# An antibody Fv against a bacterial RNA-binding protein

Target, a bacterial RNA-binding protein or one domain of it: MTQDQTPARPAPADVIDLQDYLKLAGLVDTGGEAKYLIQSGEVRLNGEVETRRRKKIQRGDRVKLDGQEHVVDF

Starting Fv: VH: QVQLVQSGAEVKKPGSSVKVSCKASGYDFIYSLTNWVRQAPGQGLEYLGIINPYVNVVNYNEKFKGRVTITADKSTSTAYMELSSLRSEDTAVYYCARTPDPGIYDGRYMDVWGQGTMVTVSS VL: DVVMTQSPLSLPVTLGQPASISCRSSQSFPEEISKLILYWFQQRPGQSPRRLIYQASIRASGVPDRFSGSGSGTDFTLKISRVEAEDVGVYYCMQKFKGRRTFGQGTKLEIK

Co-folded model of the target and the binder:
């Protein structure tokens, strides 16, 4: 058994960054893809274009990409 | 050790529904994504959708929106795909596939696949 | 929607010889993004697909180094430097962007 090289899963948080939400939602696979989509204005948060990758996302927020809206529920 | 085990083969009549299960073991199911893909006999792969139980997001291939429902039971580490209003064209092997925890891993899409579930739609 | 076109669809190869499979996207992306969203899968006869290459060029764990991926923009290539009997099967490229996933038609690799 190798020593644990897997990062520990952090405890659930009340908020996460928008870029991390896109990865967790399966809408992007990498931070580079998330950066591209957010900074090019492809993502709406609560009805408005959001260009800040580290914008905090909380339960109840609405994230829209590619015509589909997702209600954050973690 | 990481494993996805799917429910057994099904024979269905046109117009009915089928629900395929995919039980995960050997990893934290809640924080991983489960994809669904199908393959008609002699044909290529076709994507159906994805679920992340942690953030409760489901994303569907638009071609199947309205006929496909993807759900998960966190307590049993099991994902489900239900296809309604079945037609003969829906005859296929249905696969589930994991994308490992995107909070830990980057770009590790569909690394482990289930064994497949044959669904045959015939009169 | 994006269409992924593979060439050839059937690829007979002599054991020990190289093989090359092309995948072209109907939609152009910036080069830095195009590599991040491109994947290759292998499906041996009677088996589930397995991930072969991700991010256009990174070999998945357990994939022999005779497999390599390259390309960017709209044109991507999977190469096998020396084909072995175990390489028989169907190879699929896939592009994933904005939650949309599109597979190519597949390339059937056979030993002649």
């Amino acid at each position: 058994m190798t020593q644990d090289q897997t990062p520990a899963r952090p405890a659930p948080a009340d908020v996460i960054d928008l870029q991390d939400y896109l990865k967790l939602a399966g809408l992007v696979d990498t931070g580079g893809e998330a950066k591209y989509l957010i900074q090019s204005g492809e993502v709406r948060l609560n009805g408005e274009v959001e260009t800040r990758r580290r914008k905090k996302i909380q339960r109840g927020d609405r994230v829209k990409l590619d015509g589909q809206e997702h209600v954050v529920d973690f | 050790q990481v494993q996805l085990v799917q429910s057994g083969a099904e024979v269905k009549k046109p117009g009915s529904s089928v629900k395929v299960s995919c039980k995960a073991s050997g990893y934290d199911f809640i924080y991983s994504l489960t994809n669904w893909v199908r393959q008609a006999p002699g044909q290529g792969l076709e994507y159906l959708g994805i679920i992340n139980p942690y953030v409760n997001v489901v994303n569907y291939n638009e071609k199947f929106k309205g006929r496909v429902t993807i759900t998960a039971d966190k307590s049993t580490s099991t994902a489900y795909m239900e296809l309604s209003s079945l037609r003969s064209e829906d005859t296929a092997v249905y696969y589930c596939a994991r994308t490992p925890d995107p909070g830990i891993y980057d770009g590790r899409y569909m690394d482990v696949w289930g064994q497949g579930t044959m669904v045959t739609v015939s009169s | 929607d994006v269409v992924m076109t593979q060439s050839p669809l059937s690829l007979p190869v002599t054991l020990g010889q190289p093989a090359s499979i092309s995948c072209r996207s109907s939609q152009s992306f910036p080069e830095e993004i195009s590599k991040l969203i491109l994947y290759w899968f292998q499906q041996r006869p009677g088996q589930s697909p397995r991930r072969l290459i991700y991010q256009a060029s990174i070999r998945a764990s357990g994939v022999p180094d005779r497999f390599s991926g390259s390309g960017s923009g709209t044109d991507f290539t999977l190469k096998i430097s020396r084909v072995e009997a175990e390489d028989v099967g169907v190879y699929y490229c896939m592009q994933k962007f904005k939650g949309r996933r599109t597979f190519g038609q597949g390339t059937k690799l056979e030993i002649k």

The site spans a helical stretch around D20, K23 and L24, a loop from G26 to T30, and a second helical stretch carrying E33, Y36 and L37. R9, E42, D66 and the C-terminal F74 also face the binder. The heavy chain (HC) mainly covers the L24 side and the light chain (LC) the Y36 side, and both reach D29.

Binder residues always carry an HC or LC prefix, while unprefixed residues belong to the target. Numbering is sequential along each chain, not by an antibody scheme. All structures and binding effects here are computed, not measured. Each step is made on, and compared with, the current lead, initially the starting Fv.

## The HC loops around L24

Step 1 is HC G103L in CDR-H3, where the glycine only grazes R9 and L24. Predicted affinity increases, and the variant becomes the current lead. The leucine lies against D20 and L24, plausibly covering surface that glycine leaves open. Elsewhere, HC N59 moves its hydrogen bond from Q68 to the A25 backbone, HC V55 leaves A25, and LC K96 loses its bond to the L27 backbone, so the effect may not be purely local.

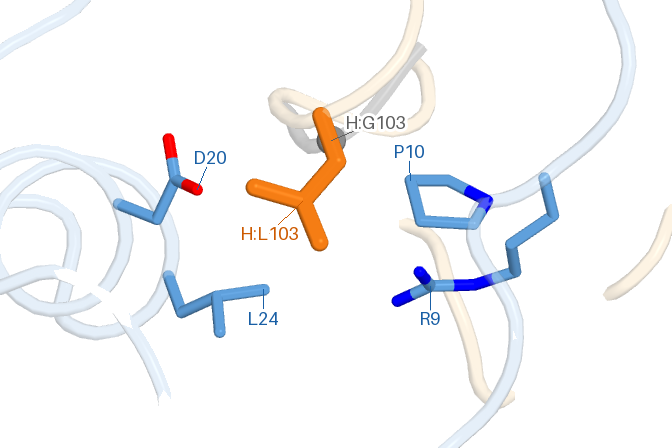
HC G103L near R9, D20 and L24, with the old side chain gray, the new one orange and target residues blue. Each close-up shows one of several predicted models, with close polar atoms joined by dashes; the description keeps to bonds found in a majority of the models.

Step 2, HC V55W, enlarges a CDR-H2 valine that rests on L24 and F74. Predicted affinity is essentially unchanged, and the valine stays. Tryptophan keeps both partners and reaches I16, while HC I104 loses contact with R9. This hydrophobic patch seems to accept a large ring without rewarding it.

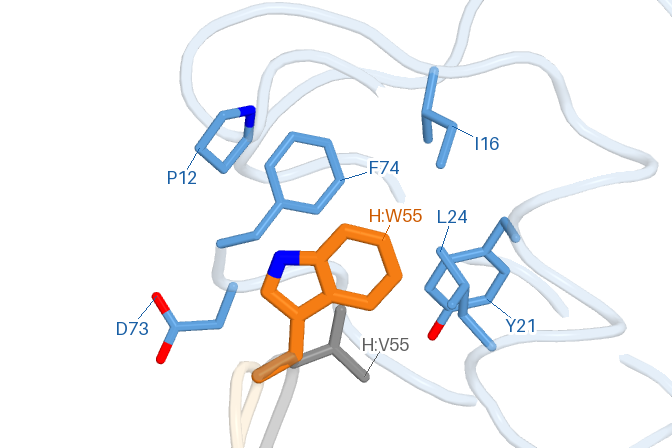
HC V55W with I16, L24 and F74.

## CDR-L1 at Y36 and D29

In step 3, LC P30I replaces a proline lying against the Y36 ring. The substitution is computed to be neutral and is not kept. Isoleucine makes only glancing contact with Y36, suggesting that close packing here contributes little.

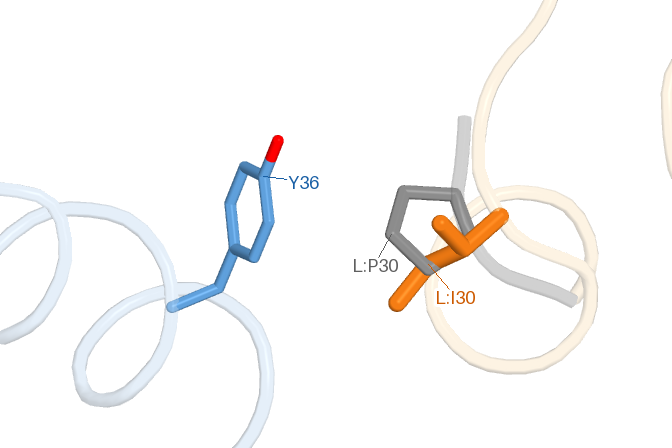
LC P30I beside Y36.

Step 4, LC Y39F, removes the hydroxyl that hydrogen-bonds to D29. The variant is a comparable predicted binder, so the current lead stands. Phenylalanine scarcely reaches D29. The carboxylate may find other partners, including water, that make up for the lost bond.

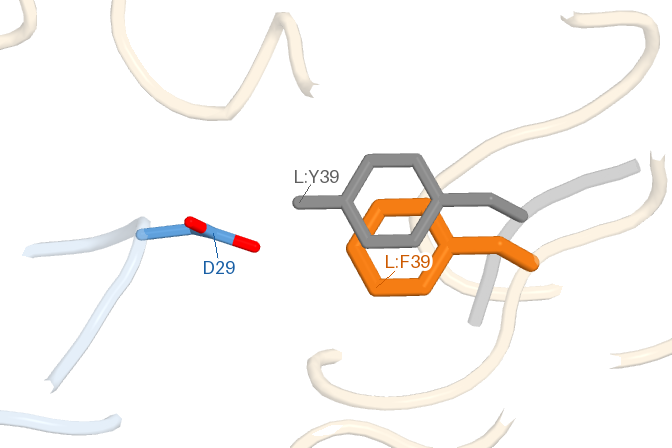
LC Y39F beside D29.

## The flanks at Q68, R9 and D66

Step 5 makes HC N59H in CDR-H2, where the asparagine hydrogen-bonds to the A25 backbone. Predicted affinity holds level, and asparagine is retained. Histidine bonds to Q68 instead and sits against it and L27, apparently an even trade of polar contacts.

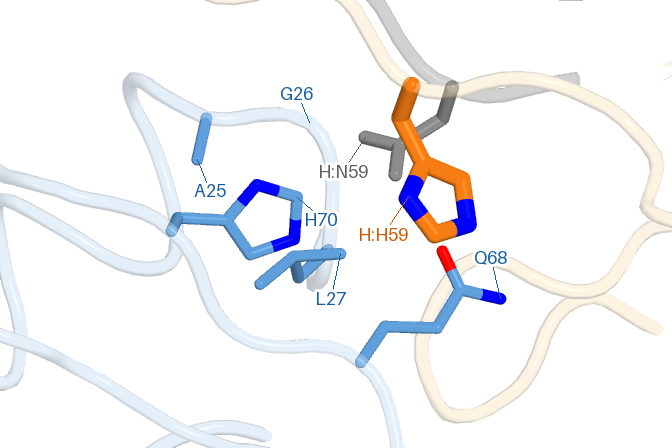
HC N59H with A25, L27 and Q68.

HC D101W, step 6, replaces a CDR-H3 aspartate that forms a salt bridge with R9. The computed effect is negligible, and the substitution is set aside. Tryptophan leans on L24, while HC D28 takes up a salt bridge with R9 amid other shifts nearby. That replacement pairing may offset the loss.

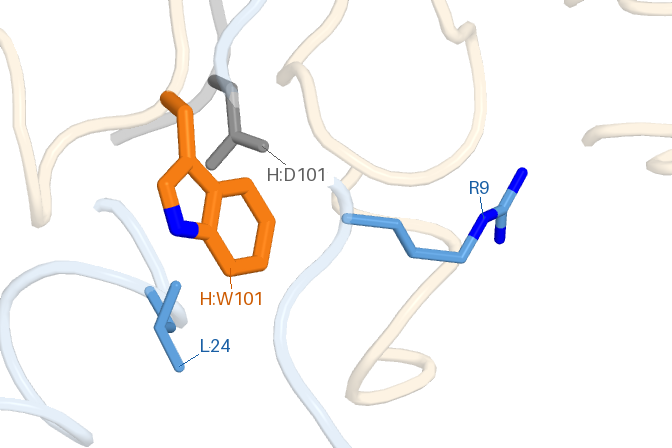
HC D101W with R9 and L24.

Step 7, LC R100S, takes away a CDR-L3 arginine paired with D66. Predicted affinity stays about the same, as does the current lead. Serine has no consistent target contact, and the backbone bond between LC G99 and L27 disappears, while HC Y54 gains contact with F74. Salt bridges often yield little once desolvation is paid for, which may apply here.

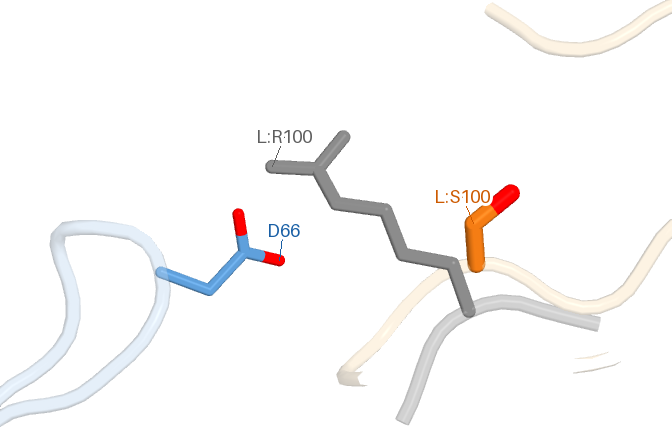
LC R100S beside D66.

## Ring contacts near L24, Y36 and D29

Step 8 is HC Y54F, at a CDR-H2 tyrosine that brushes R9 and L24. It is neither a better nor a poorer predicted binder and is not carried forward. Phenylalanine settles against P12 and L24, and HC L103 reaches R9, but these added contacts bring no evident benefit.

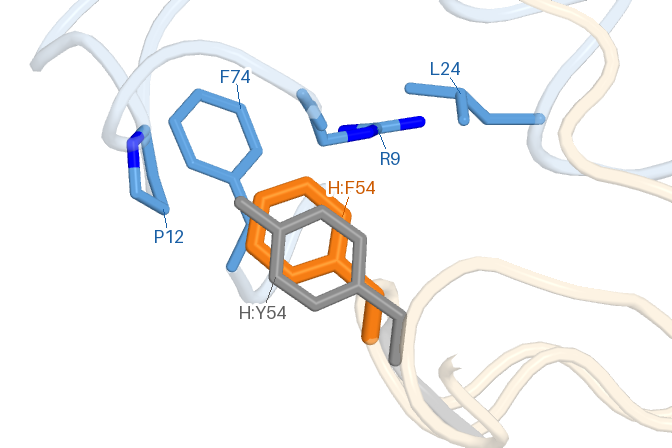
HC Y54F with R9, P12, L24 and F74.

Step 9, LC P30V, returns to the proline on Y36. Predicted affinity hardly moves, and proline remains. Valine, like isoleucine, only skims the ring, which supports the inference that this contact is dispensable.

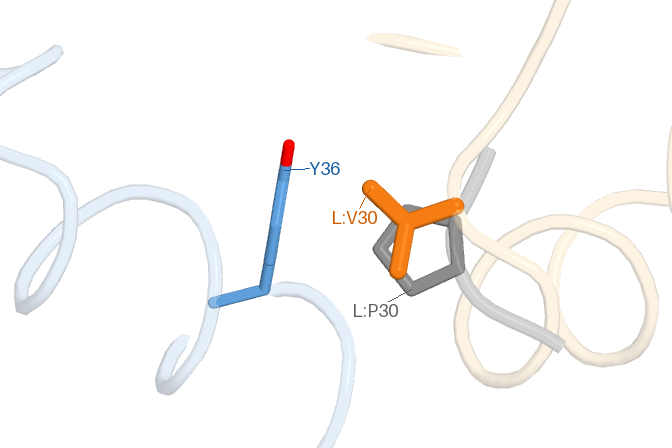
LC P30V beside Y36.

In step 10, HC Y54L puts an aliphatic side chain in place of the tyrosine lightly touching R9 and L24. The computed result is neutral, leaving the current lead in place. Leucine makes marginal contact with R9 and P12, and HC L103 picks up K23. An aromatic ring appears unnecessary in this background.

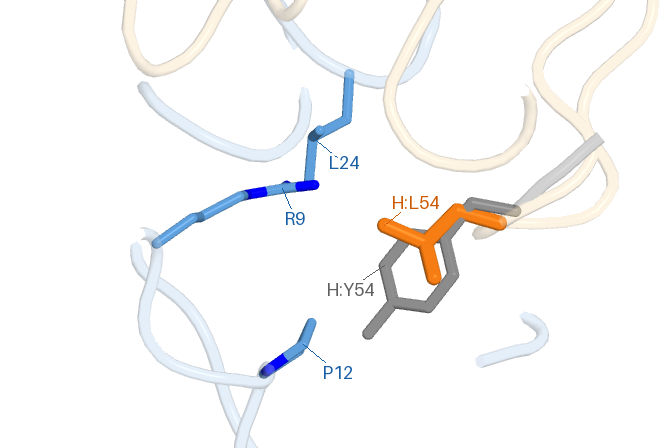
HC Y54L with R9, P12 and L24.

Step 11, HC Y109W, enlarges the CDR-H3 ring resting against D29. The variant is a similar predicted binder and is not adopted. Tryptophan covers the same residue, so it probably adds little. Meanwhile LC K96 shifts its hydrogen bond from the G26 backbone to that of L27 and pairs with E33.

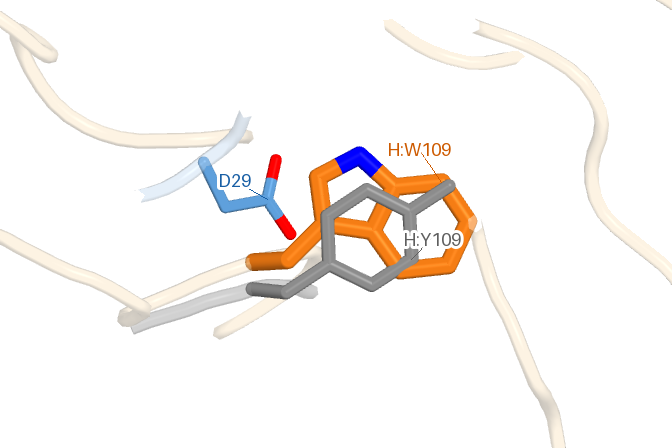
HC Y109W beside D29.

## The segment from L24 to D29

Step 12 is HC N52G. This CDR-H2 asparagine sits against L24 and hydrogen-bonds to its backbone. Predicted affinity increases greatly, and the variant becomes the current lead.

Glycine itself hardly contacts L24, but other residues close in: HC Y54 meets F74, HC V55 meets A25, and HC L103 meets K23. LC K96 loses its bond to the G26 backbone. A likely reading is that the asparagine holds the HC loops slightly off the helix, and that removing it lets them seat better. Glycine's backbone freedom may also help. A hydrogen bond can be worth less than the packing its side chain obstructs.

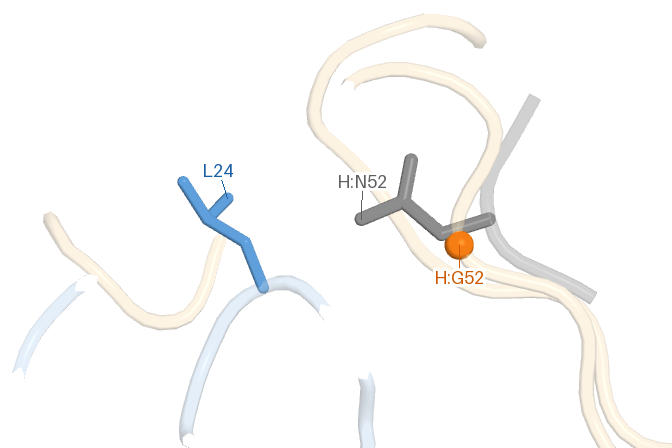
HC N52G beside L24.

Step 13, LC K96S, shortens a CDR-L3 lysine that, in the current lead, bonds to the L27 backbone, lies along V28 and D29, and forms a salt bridge with E33. The substitution is computed to be favorable and joins the current lead.

Serine hydrogen-bonds directly to D29. LC Y39 also draws against D29, the LC K98 backbone bonds to E33, and HC V57 reaches Y21. A small polar group may fit this loop better than a long charged one, which is costly to immobilize and strip of water even beside acidic residues.

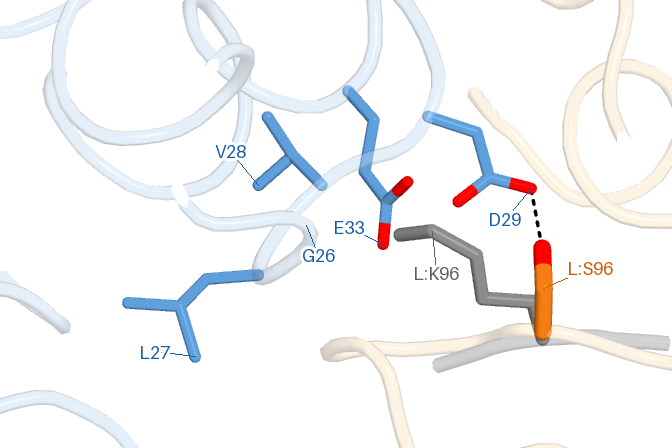
LC K96S with L27, V28, D29 and E33.

## CDR-H3 across K23 and D29

Step 14, HC L103G, restores the starting glycine where leucine now contacts D20, K23 and L24. Predicted affinity is about unchanged, and the current lead keeps leucine. Glycine just brushes R9, and HC V57 loses Y21. The contacts do not explain the contrast with step 1, though the intervening substitutions may have made the leucine's packing less important.

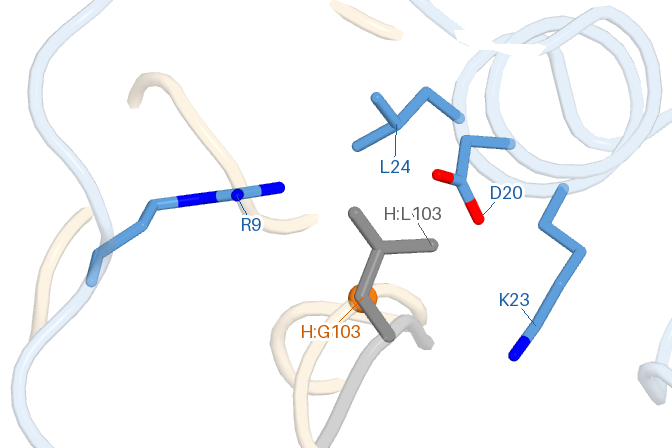
HC L103G with R9, D20, K23 and L24.

In step 15, HC Y109D exchanges the tyrosine against D29 for an acid. The variant is a roughly equal predicted binder, and tyrosine stays. The new carboxylate sits close to the like-charged D29, while HC L33 loses L24 and HC V57 loses Y21. These changes would suggest a penalty and do not account for the result. Taken with step 11, it points to a permissive position.

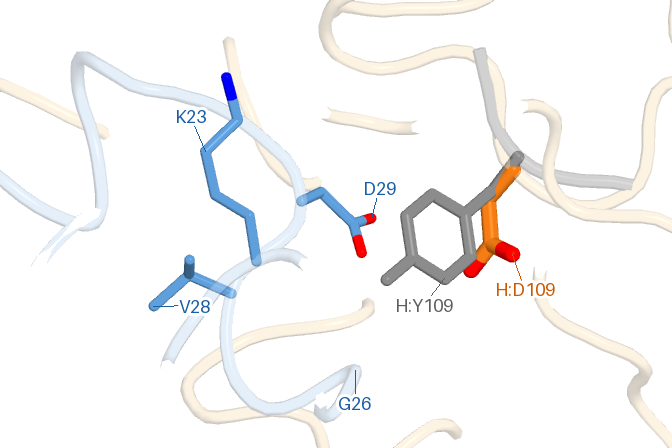
HC Y109D with K23, V28 and D29.

## The rim at R9, Y36 and T6

Step 16 makes HC Y31N in CDR-H1, where the tyrosine lies against R9. There is no appreciable change in predicted affinity, so the current lead holds. Asparagine stays against R9 and adds a hydrogen bond, and HC L103 also contacts the arginine. A polar contact apparently serves as well as the ring.

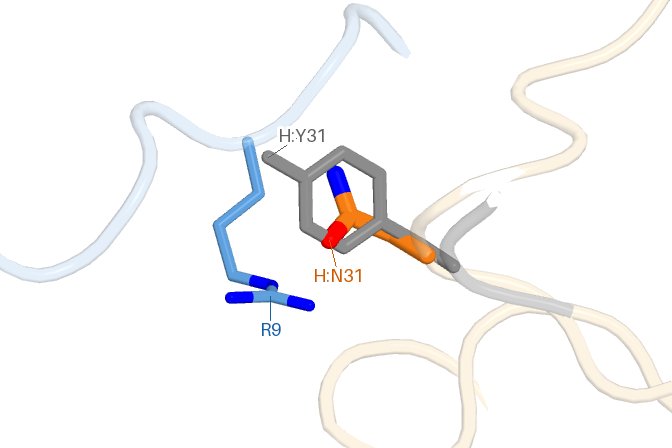
HC Y31N beside R9.

LC E32S, step 17, trims a CDR-L1 glutamate that rests on Y36. It is computed to be neutral and is left out. Serine is nearly out of reach of the ring, again suggesting that an individual Y36 contact can be spared.

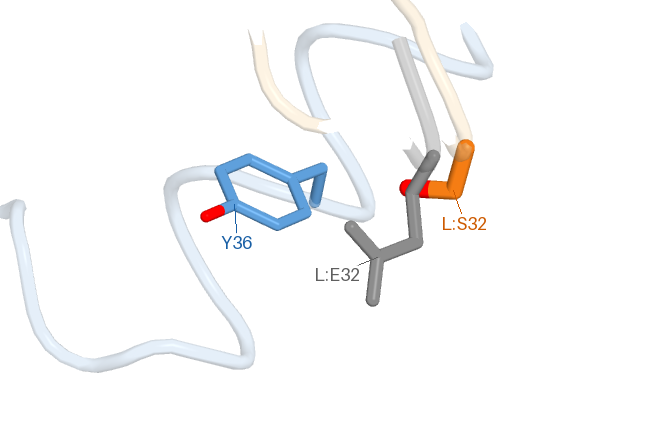
LC E32S beside Y36.

Step 18, HC Y105S, replaces a CDR-H3 tyrosine in faint contact with T6. Predicted affinity remains level, and the substitution is not kept. Serine finds no lasting partner on the target, and there was probably little interaction to lose.

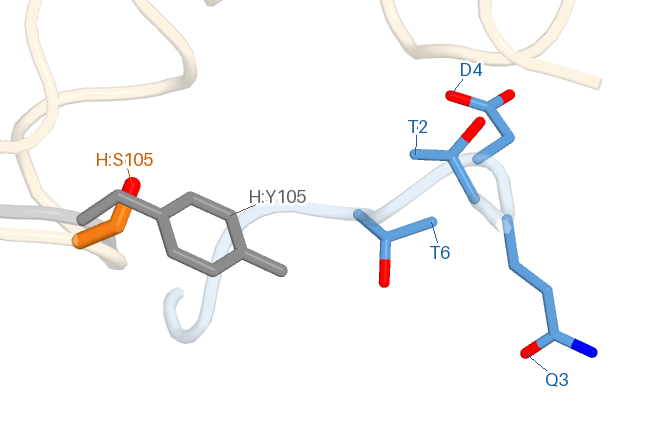
HC Y105S with T2, Q3, D4 and T6.

## The whole interface

The best design overall is HC N52G + HC G103L + LC K96S, a far better predicted binder than the starting Fv, with a confidently modelled interface.

Its sequence: VH: QVQLVQSGAEVKKPGSSVKVSCKASGYDFIYSLTNWVRQAPGQGLEYLGIIGPYVNVVNYNEKFKGRVTITADKSTSTAYMELSSLRSEDTAVYYCARTPDPLIYDGRYMDVWGQGTMVTVSS VL: DVVMTQSPLSLPVTLGQPASISCRSSQSFPEEISKLILYWFQQRPGQSPRRLIYQASIRASGVPDRFSGSGSGTDFTLKISRVEAEDVGVYYCMQSFKGRRTFGQGTKLEIK

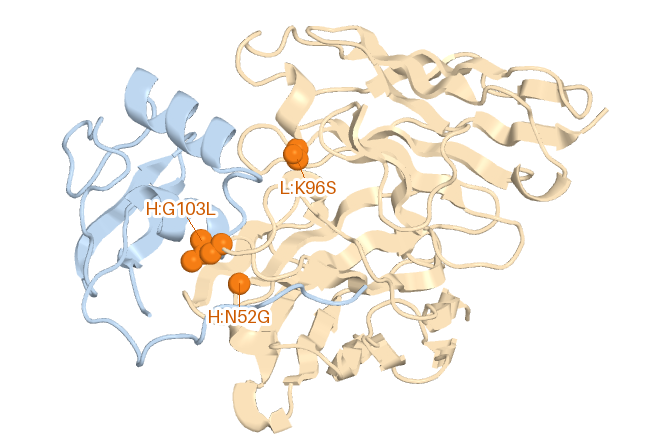
The final complex, with the target pale blue, the binder pale orange and side chains that differ from the start as orange spheres.

The predictions favor a close fit along the target from K23 to D29. The clearest preferences are glycine at HC 52, facing L24, and a small hydrogen-bonding serine at LC 96, facing D29, although each is compared with only one alternative. Leucine at HC 103 helps in the starting background but appears optional once those two are present.

In the model, HC L33, HC Y54, HC V55, HC V57 and HC P102 give nonpolar cover to the patch of Y21, L24, A25 and F74. HC G107 and LC G99 bond backbone to backbone with the central loop, HC D106 pairs with K23, LC K98 with E42 and D66, and LC R101 with D29. Most of these positions are unvaried, so their importance is inferred from structure alone.

The predictions argue against keeping asparagine at HC 52 or lysine at LC 96 merely for their polar contacts. They show no reward for tryptophan at HC 55, HC 101 or HC 109, or for the rim substitutions near T6, R9 and Y36. What they favor is small residues at the two close approaches, leaving room for the surrounding side chains to meet the target.